# Fitting a nanobody to dethiobiotin synthetase

A histidine near the end of a helix marks this site, together with the loop that follows it and the nearby start of the chain. The target is dethiobiotin synthetase from an unclassified Picosynechococcus, possibly just one domain of it, and the binder is a nanobody. All structures and binding effects here come from computation, not from experiment.

Target sequence: MDYKTAYQYLSSQSSLSDRRSFLALLEQRQAPIPGQVTNILLTLKAIYQHVEGLDSIDRGLAQMLFRLAYDSRQYYEAGKREGANWPPLLNEDLSRIAQGVNNILSNQWLDA

Starting nanobody: QVQLVESGGGLVQPGGSLRLSCAASGSTSSIHLMGWYRQAPGEQRESVASMNKRGRTYYADSVKGRFTISRDNAKNTVALQMNSLKPEDTAVYYCHALTQYRRILEDYWGQGTQVTVSS

The predicted pose of the binder on its target:
């Protein structure tokens, strides 16, 4: 997966205007579509592999990473308080996504 | 602007070896990473191997242990040593470079070289 493709995928999955995106589904208290979490994790790995060793990343990428790690967790916790029917592994999946984001920002790949 | 030229493709029997080479020219000081992608007819282009400026390498699982990416003497040339070739390795192989200039990352592509593994 090249950098442009990976960037565009993260942009699409962190967009609230696309109501089928990962983040929009969580905002709506709906489970992710099968494969979305796996594809996000693979894409985060691809981003890491491309940007490893650079001193900086663009602000657009930083915002998408923040939304995927932080806003997703906030929607999950709010939905949990509201009684949303979350998939059993979503909590762990969100932790894996946050670890991928932290690996990119820290320039160091650590498994969750 | 970066230009990429591949060489070394061809026809080989299963179990054989090929060495691909890619030479970069133009604004080569902006290159952060170089690597190889491949595309078979009707398939999506997939990553094969890459190496960044610091020497970190990445391989697709399907080629680990069989393919080795390396830098040549000029550091603006990367090679892919492909051993134990299989029919499923048949594809057009594209050289790829990722550049960074004023915080902007750009992908650059070669025209591709055909690798055919057939008895």
């Amino acid at each position: 997966m090249d950098y442009k493709t990976a960037y565009q995928y993260l942009s699409s999955q962190s967009s609230l205007s696309d109501r089928r995106s990962f983040l929009a589904l969580l905002e709506q208290r709906q489970a992710p579509i099968p494969g979305q979490v796996t594809n996000i994790l693979l894409t985060l790995k691809a981003i890491y592999q491309h940007v490893e060793g650079l001193d900086s990343i663009d602000r657009g990428l930083a915002q998408m990473l923040f939304r995927l790690a932080y806003d997703s967790r906030q929607y999950y916790e709010a939905g949990k308080r509201e009684g949303a029917n979350w998939p059993p592994l979503l909590n762990e999946d969100l932790s894996r996504i946050a670890q991928g984001v932290n690996n990119i920002l820290s320039n160091q790949w650590l498994d969750a | 602007q970066v230009q990429l030229v591949e060489s070394g493709g061809g026809l080989v029997q299963p179990g054989g070896s090929l060495r691909l080479s890619c030479a970069a020219s133009g604004s080569t000081s902006s290159i952060h990473l170089m690597g190889w992608y491949r595309q078979a007819p009707g398939e999506q282009r997939e990553s094969v191997a890459s190496m960044n400026k610091r020497g970190r390498t990445y391989y697709a699982d399907s080629v680990k242990g069989r393919f080795t990416i390396s830098r040549d003497n000029a550091k603006n040339t990367v090679a892919l040593q492909m051993n134990s070739l299989k029919p499923e390795d048949t594809a057009v192989y594209y050289c790829h470079a990722l550049t960074q200039y004023r915080r902007i990352l750009e992908d650059y592509w070669g025209q591709g070289t055909q690798v055919t593994v057939s008895s």

Numbering runs sequentially along each chain and follows no antibody scheme. Each round mutates the running best, initially the starting nanobody, and is compared with it.

## Round 1

Q: The binder's His32, in CDR1, hydrogen-bonds to the backbone of target His50 and Glu52 and rests against Gly53 and Leu54. What does mutating histidine 32 to leucine do?

A: It is computed to be strongly unfavorable, and no reliable binding pose emerges. Leucine has no polar side-chain atoms, so the lost hydrogen bonds are a likely cause.

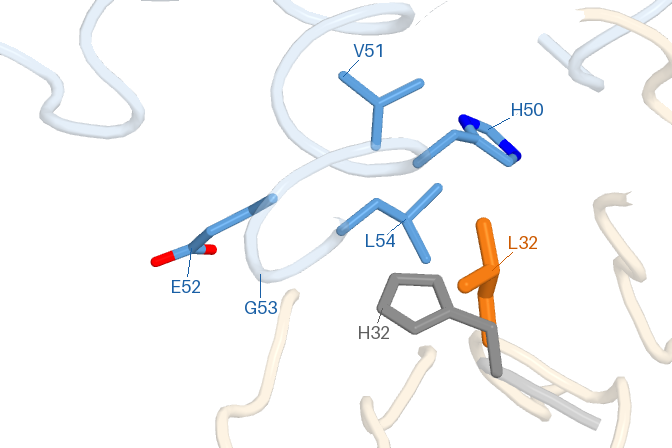
Histidine 32 to leucine, overlaid on the earlier pose near target His50 to Leu54, with the old side chain gray, the new one orange and target residues blue. Each close-up shows one of several predicted models, with close polar atoms joined by dashes; the text follows the consensus of the predictions, so the two can differ.

## Round 2

Q: Binder Leu33 grazes target Gln49 and His50, while Arg54 in CDR2 lies against target Gly53 and hydrogen-bonds to its backbone. How does leucine 33 to threonine fare with arginine 54 to aspartate?

A: The pair is computed to be very unfavorable, leaving the pose uncertain. Aspartate may be repelled by the acidic target loop, but either mutation could be responsible.

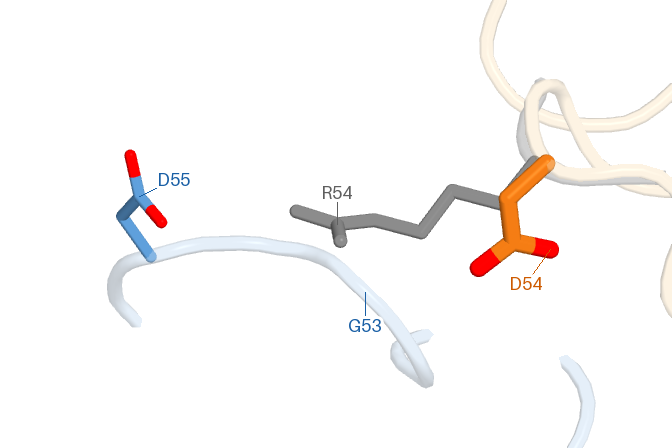
Arginine 54 to aspartate, overlaid on the earlier pose beside target Gly53 and Asp55.

## Round 3

Q: In CDR3, binder Leu105 nestles against target Tyr3 and Leu54. What follows from leucine 105 to glycine?

A: The computed effect is heavily unfavorable, with no dependable pose. Removing the side chain probably empties a hydrophobic contact linking the target's N-terminus and loop.

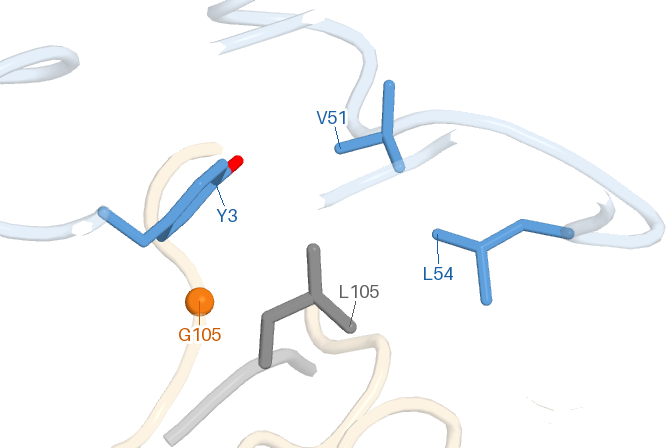
Leucine 105 to glycine, with target Tyr3, Val51 and Leu54.

## Round 4

Q: Binder His32 bonds to the backbone of target His50 and Glu52. What about histidine 32 to asparagine?

A: This is computed to be strongly unfavorable, and the model settles on no pose. Asparagine can form hydrogen bonds, so the ring's reach and shape seem to matter as well as polarity.

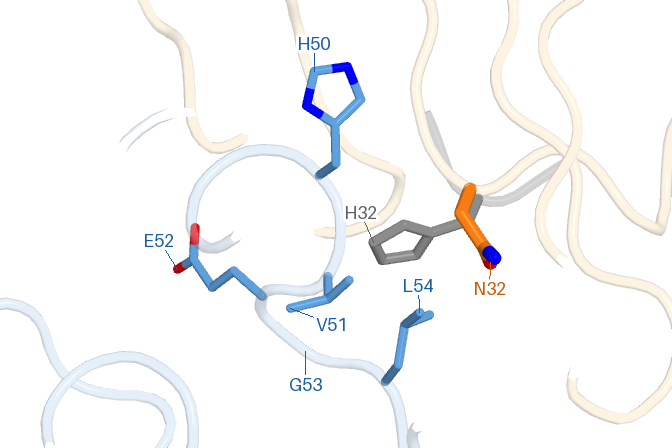
Histidine 32 to asparagine, with target His50 to Leu54.

## Round 5

Q: Binder Leu33 only brushes target Gln49 and His50. How does leucine 33 to isoleucine turn out?

A: It is computed to be sharply unfavorable, with no convincing pose. Such light contacts do not explain this, though branching nearer the backbone might disturb the neighboring binder His32.

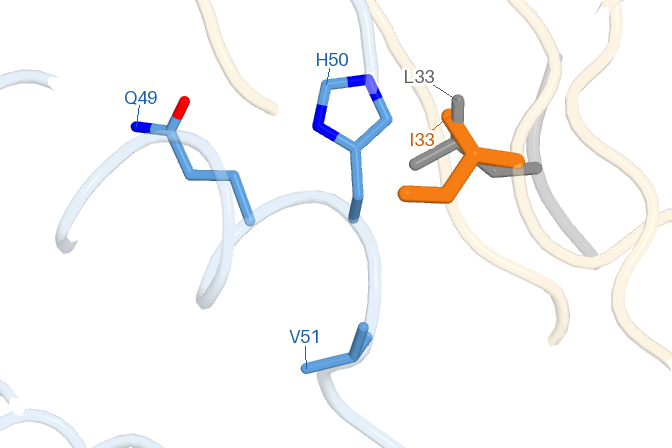
Leucine 33 to isoleucine, overlaid on the earlier pose by target Gln49, His50 and Val51.

## Round 6

Q: Binder Ser30 has no lasting target contact, and Arg103 in CDR3 hydrogen-bonds to target Ser56. What comes of serine 30 to asparagine plus arginine 103 to glycine?

A: The pair is computed to be neutral and is not kept. Asn30 stays clear of the target and Gly103 skims target Asp58, so the arginine's bond appears dispensable.

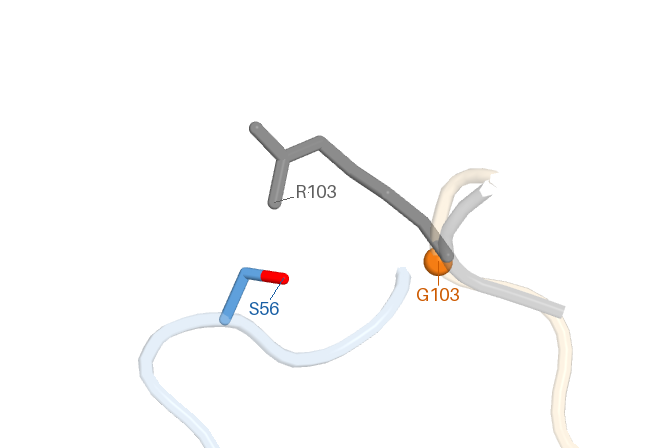
Arginine 103 to glycine, with target Ser56.

## Round 7

Q: Binder Leu105 sits against target Tyr3 and Leu54. What is the effect of leucine 105 to valine?

A: A strongly unfavorable effect is computed, without a trustworthy pose. Valine is hydrophobic but shorter, and may not reach across this patch.

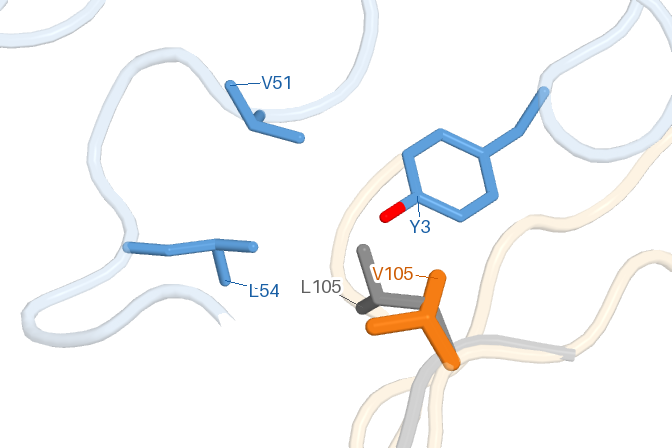
Leucine 105 to valine, with target Tyr3, Val51 and Leu54.

## Round 8

Q: Binder Arg54 touches target Gly53 and bonds to its backbone. What does arginine 54 to leucine do?

A: It is computed to make little difference, so arginine stays. The leucine hardly meets Gly53, and binder Asn52 loses its bond to the backbone of target Glu52. Neither bond seems essential.

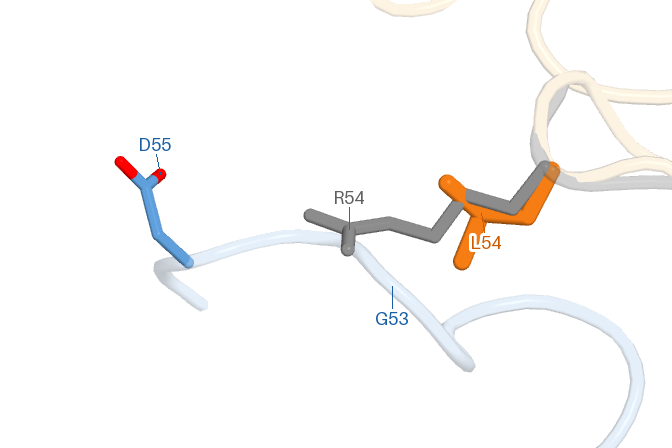
Arginine 54 to leucine, with target Gly53 and Asp55.

## Round 9

Q: Binder Asp107, in CDR3, hydrogen-bonds to the backbone of target Tyr3 and Lys4 and presses against Tyr3 and the like-charged Asp2. How does aspartate 107 to arginine fare?

A: The reversal is computed to be highly unfavorable, and no clear pose remains. Backbone NH groups at the start of a helix welcome an acceptor, which arginine's side chain lacks. That probably outweighs any attraction to Asp2.

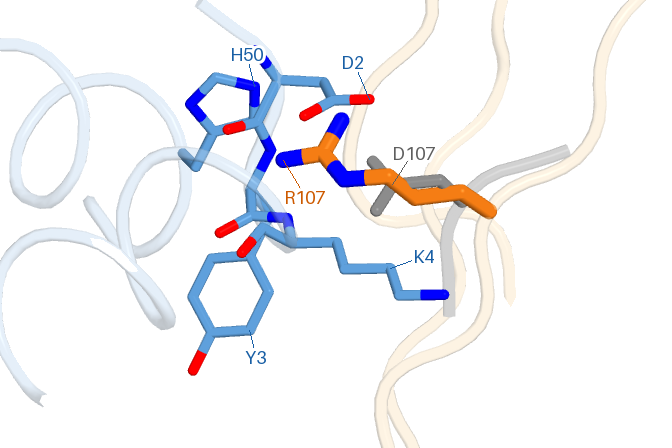
Aspartate 107 to arginine, overlaid on the earlier pose near target Asp2, Tyr3, Lys4 and His50.

## Round 10

Q: Binder Arg54 bonds to the backbone of target Gly53, and Asp107 to that of Tyr3 and Lys4. What about arginine 54 to isoleucine with aspartate 107 to serine?

A: Together they are computed to be unfavorable. Neither new residue holds a steady contact, and binder Leu98 leaves target Tyr3, although binder Ser47 gains a backbone bond to target Met1. Since leucine was tolerated at 54, the short serine is the likelier, though unproven, cause.

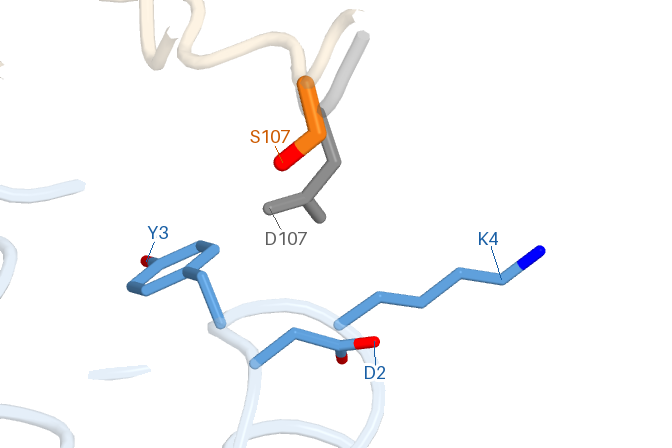
Aspartate 107 to serine, with target Asp2, Tyr3 and Lys4.

## Round 11

Q: In CDR3, binder Gln100 leans on target Leu54, and Arg103 bonds to target Ser56. What results from glutamine 100 to glutamate plus arginine 103 to glycine?

A: The combination is computed to be favorable and becomes the running best. Glu100 still leans on Leu54, while Gly103 brushes target Ser56, Ile57 and Asp58. These contacts do not explain the gain, and neither mutation is tested alone.

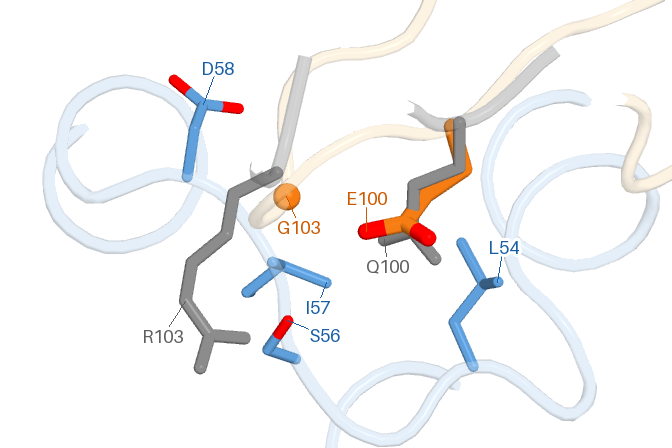
Glutamine 100 to glutamate and arginine 103 to glycine, with target Leu54, Ser56, Ile57 and Asp58.

## Round 12

Q: Binder His32 still bonds to the backbone of target His50 and Glu52 and touches Leu54. What does histidine 32 to phenylalanine do?

A: It is computed to be strongly unfavorable, with the pose unresolved. Phenylalanine offers a ring without polar atoms, suggesting that this position needs histidine's shape and hydrogen bonding together.

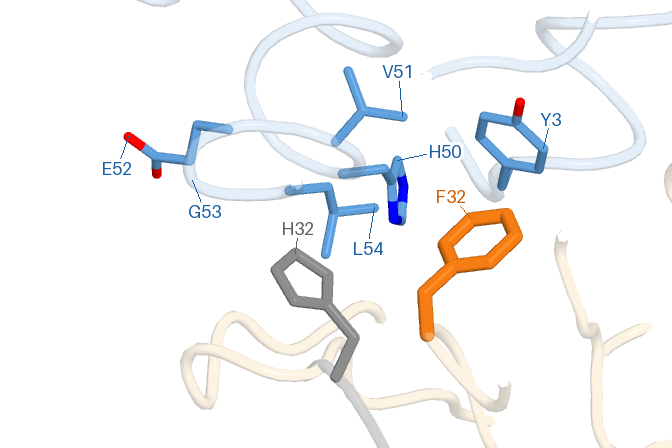
Histidine 32 to phenylalanine, with target Tyr3 and His50 to Leu54.

## Round 13

Q: Binder Arg56, in CDR2, forms a salt bridge with target Glu52, and Asp107 bonds to the backbone of target Tyr3 and Lys4. How does arginine 56 to asparagine fare with aspartate 107 to phenylalanine?

A: The computed result is very unfavorable and yields no firm pose. Asparagine cannot form the salt bridge and phenylalanine cannot accept the backbone bonds, but their effects cannot be separated.

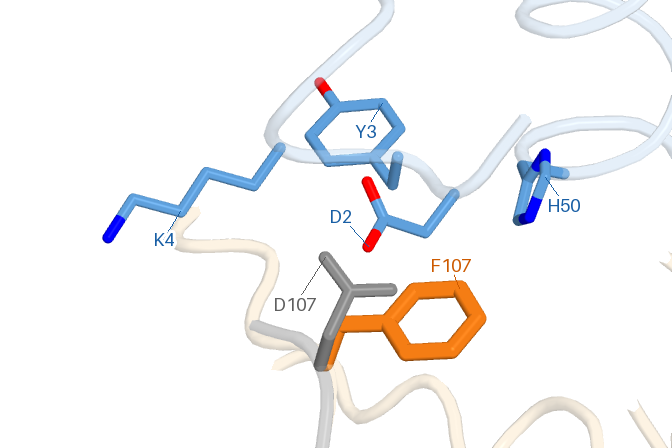
Aspartate 107 to phenylalanine, overlaid on the earlier pose near target Asp2, Tyr3, Lys4 and His50.

## Round 14

Q: Binder Asp107 bonds to the backbone of target Tyr3 and Lys4 while pressed against Asp2. What follows from aspartate 107 to glutamate?

A: This mutation is computed to be favorable and joins the running best. Glu107 keeps the backbone bonds and the Tyr3 contact, and remains near Asp2. Its extra length may let the carboxylate sit with less strain.

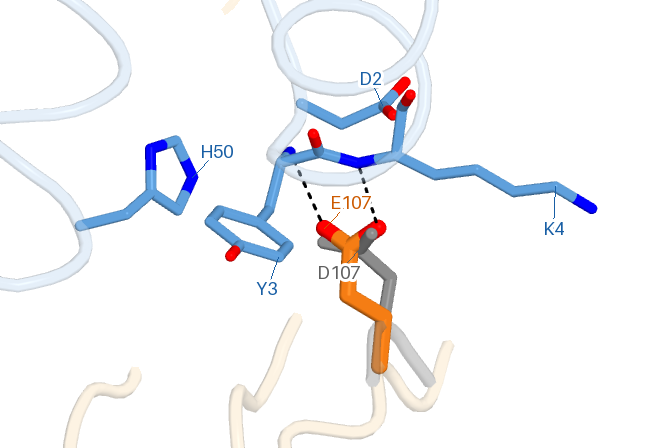
Aspartate 107 to glutamate, with target Asp2, Tyr3, Lys4 and His50.

## Round 15

Q: Binder Tyr58, in CDR2, rests on target Gln49 and hydrogen-bonds to Glu52. What about tyrosine 58 to lysine?

A: The swap is computed to be strongly unfavorable. Lys58 forms a salt bridge with Glu52, and binder Gly103 gains bonds to target Ser56 and Asp58. However, the Gln49 contact goes, binder His32 and Asn52 lose their bonds to the Glu52 backbone, and binder Tyr37 stops packing against target Met1. The tyrosine ring may help seat the whole interface.

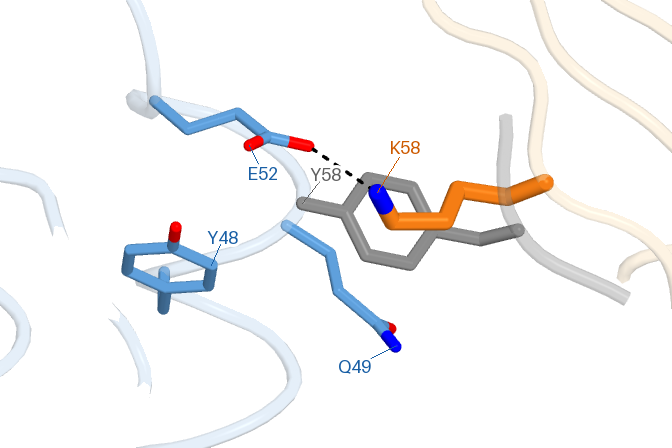
Tyrosine 58 to lysine, with target Tyr48, Gln49 and Glu52.

## Round 16

Q: Binder Leu33 grazes target Gln49 and His50, and Glu107 bonds to the backbone of target Tyr3 and Lys4. What comes of leucine 33 to isoleucine with glutamate 107 to aspartate?

A: The pair is computed to be unfavorable. Ile33 packs against His50, Asp107 keeps the backbone bonds, and binder Gly103 gains bonds, but binder Tyr37, Asn52 and Arg54 lose theirs to target His50, Glu52 and Gly53, respectively. Rounds 5 and 14 suggest that both mutations may contribute.

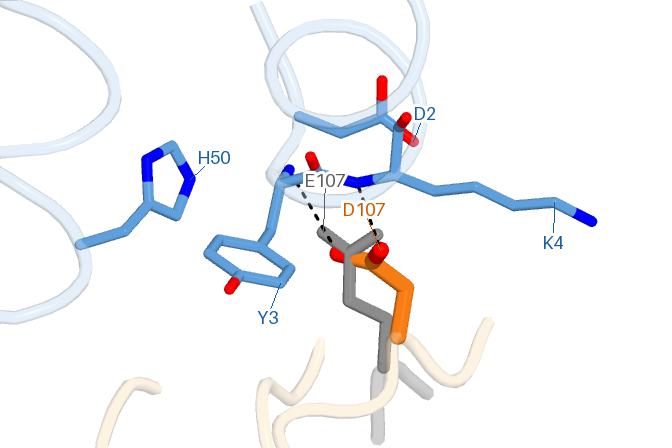
Glutamate 107 to aspartate, with target Asp2, Tyr3, Lys4 and His50.

## Round 17

Q: Binder Leu98, in CDR3, lies against target Tyr3 and His50. What does leucine 98 to alanine do?

A: It is computed to be favorable and is carried forward. Ala98 has no steady target contact, but binder Leu33 and Leu105 now pack against His50, and binder Ile104 against target Asp58. The smaller residue probably lets its neighbors settle closer, even though binder Arg56 loses its salt bridge to target Glu52.

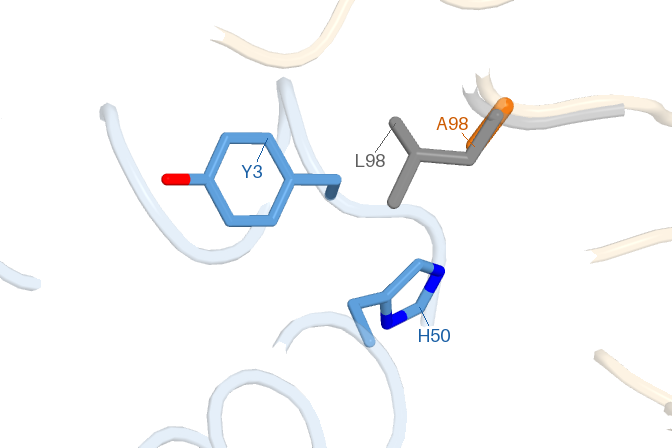
Leucine 98 to alanine, with target Tyr3 and His50.

## Round 18

Q: Binder Arg102 skims target Ser56, and Leu105 now meets target Tyr3, His50 and Val51. How does arginine 102 to lysine fare with leucine 105 to aspartate?

A: A strongly unfavorable outcome is computed. Lys102 only brushes the target loop, and Asp105 makes no lasting contact. Binder Arg56 regains its salt bridge, but binder Tyr37, Ile104 and Glu107 lose contacts. Given rounds 3 and 7, placing a charge at this hydrophobic patch is the likelier cause.

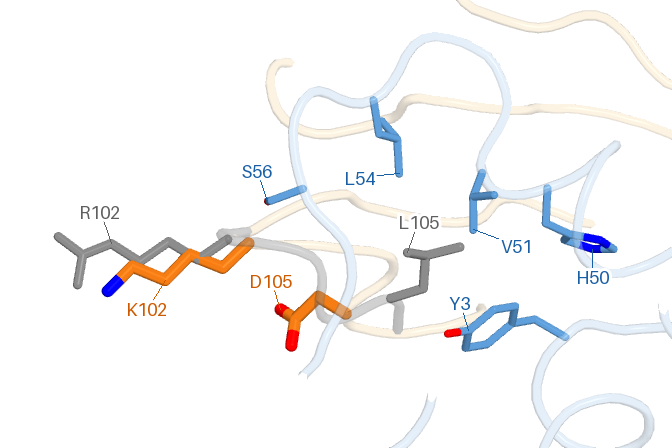
Leucine 105 to aspartate and arginine 102 to lysine, with target Tyr3, His50, Val51, Leu54 and Ser56.

## Round 19

Q: Binder Tyr58 rests on target Gln49, and Gly103 lightly touches target Tyr3 and Ser56 to Asp58. What results from tyrosine 58 to tryptophan plus glycine 103 to aspartate?

A: This is computed to be very unfavorable. Trp58 contacts Gln49 and Glu52, and Asp103 bonds to Ser56 and meets Ile57 and Asp58, while binder Ile104 loses Asp58. The larger ring or the pairing of acids could be responsible.

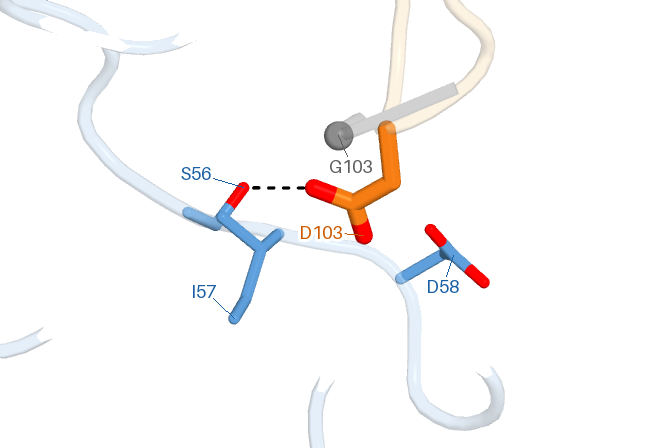
Glycine 103 to aspartate, with target Ser56, Ile57 and Asp58.

## What this target wants

The overall best is the round 17 design, carrying leucine 98 to alanine, glutamine 100 to glutamate, arginine 103 to glycine and aspartate 107 to glutamate. It is computed to be far more favorable than the start, with a confidently predicted interface.

Final nanobody: QVQLVESGGGLVQPGGSLRLSCAASGSTSSIHLMGWYRQAPGEQRESVASMNKRGRTYYADSVKGRFTISRDNAKNTVALQMNSLKPEDTAVYYCHAATEYRGILEEYWGQGTQVTVSS

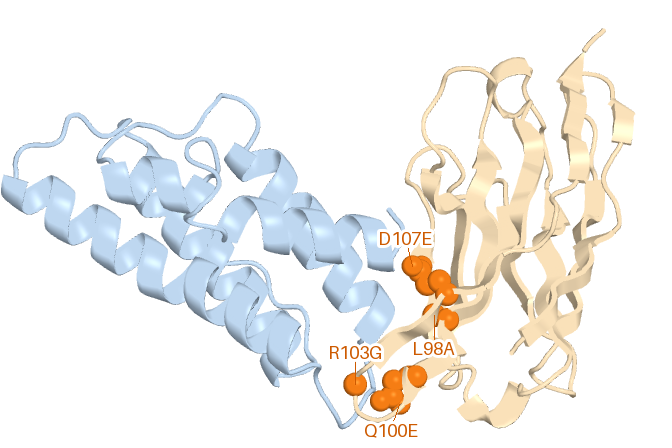
The final complex, with the target pale blue, the binder pale orange and the side chains that differ from the start as orange spheres.

The predictions favor histidine at binder position 32 to bond with the backbone of target His50 and Glu52, leucine at 105 to cover target Tyr3, His50 and Val51, and glutamate at 107 to accept bonds from the backbone of target Tyr3 and Lys4. They also favor keeping binder Leu33 against target His50 and Tyr58 against target Gln49, with a small residue at 98 and the Glu100 and Gly103 pair. The binder's framework residues Tyr37, Ser47 and Trp109 meet the target's N-terminus but are never varied.

The predictions argue against replacing binder His32, shortening or charging Leu105, or giving up the carboxylate at 107. They also discourage trading a well-fitted side chain for charge pairing, since target backbone bonds and snug packing appear to count for more here than salt bridges.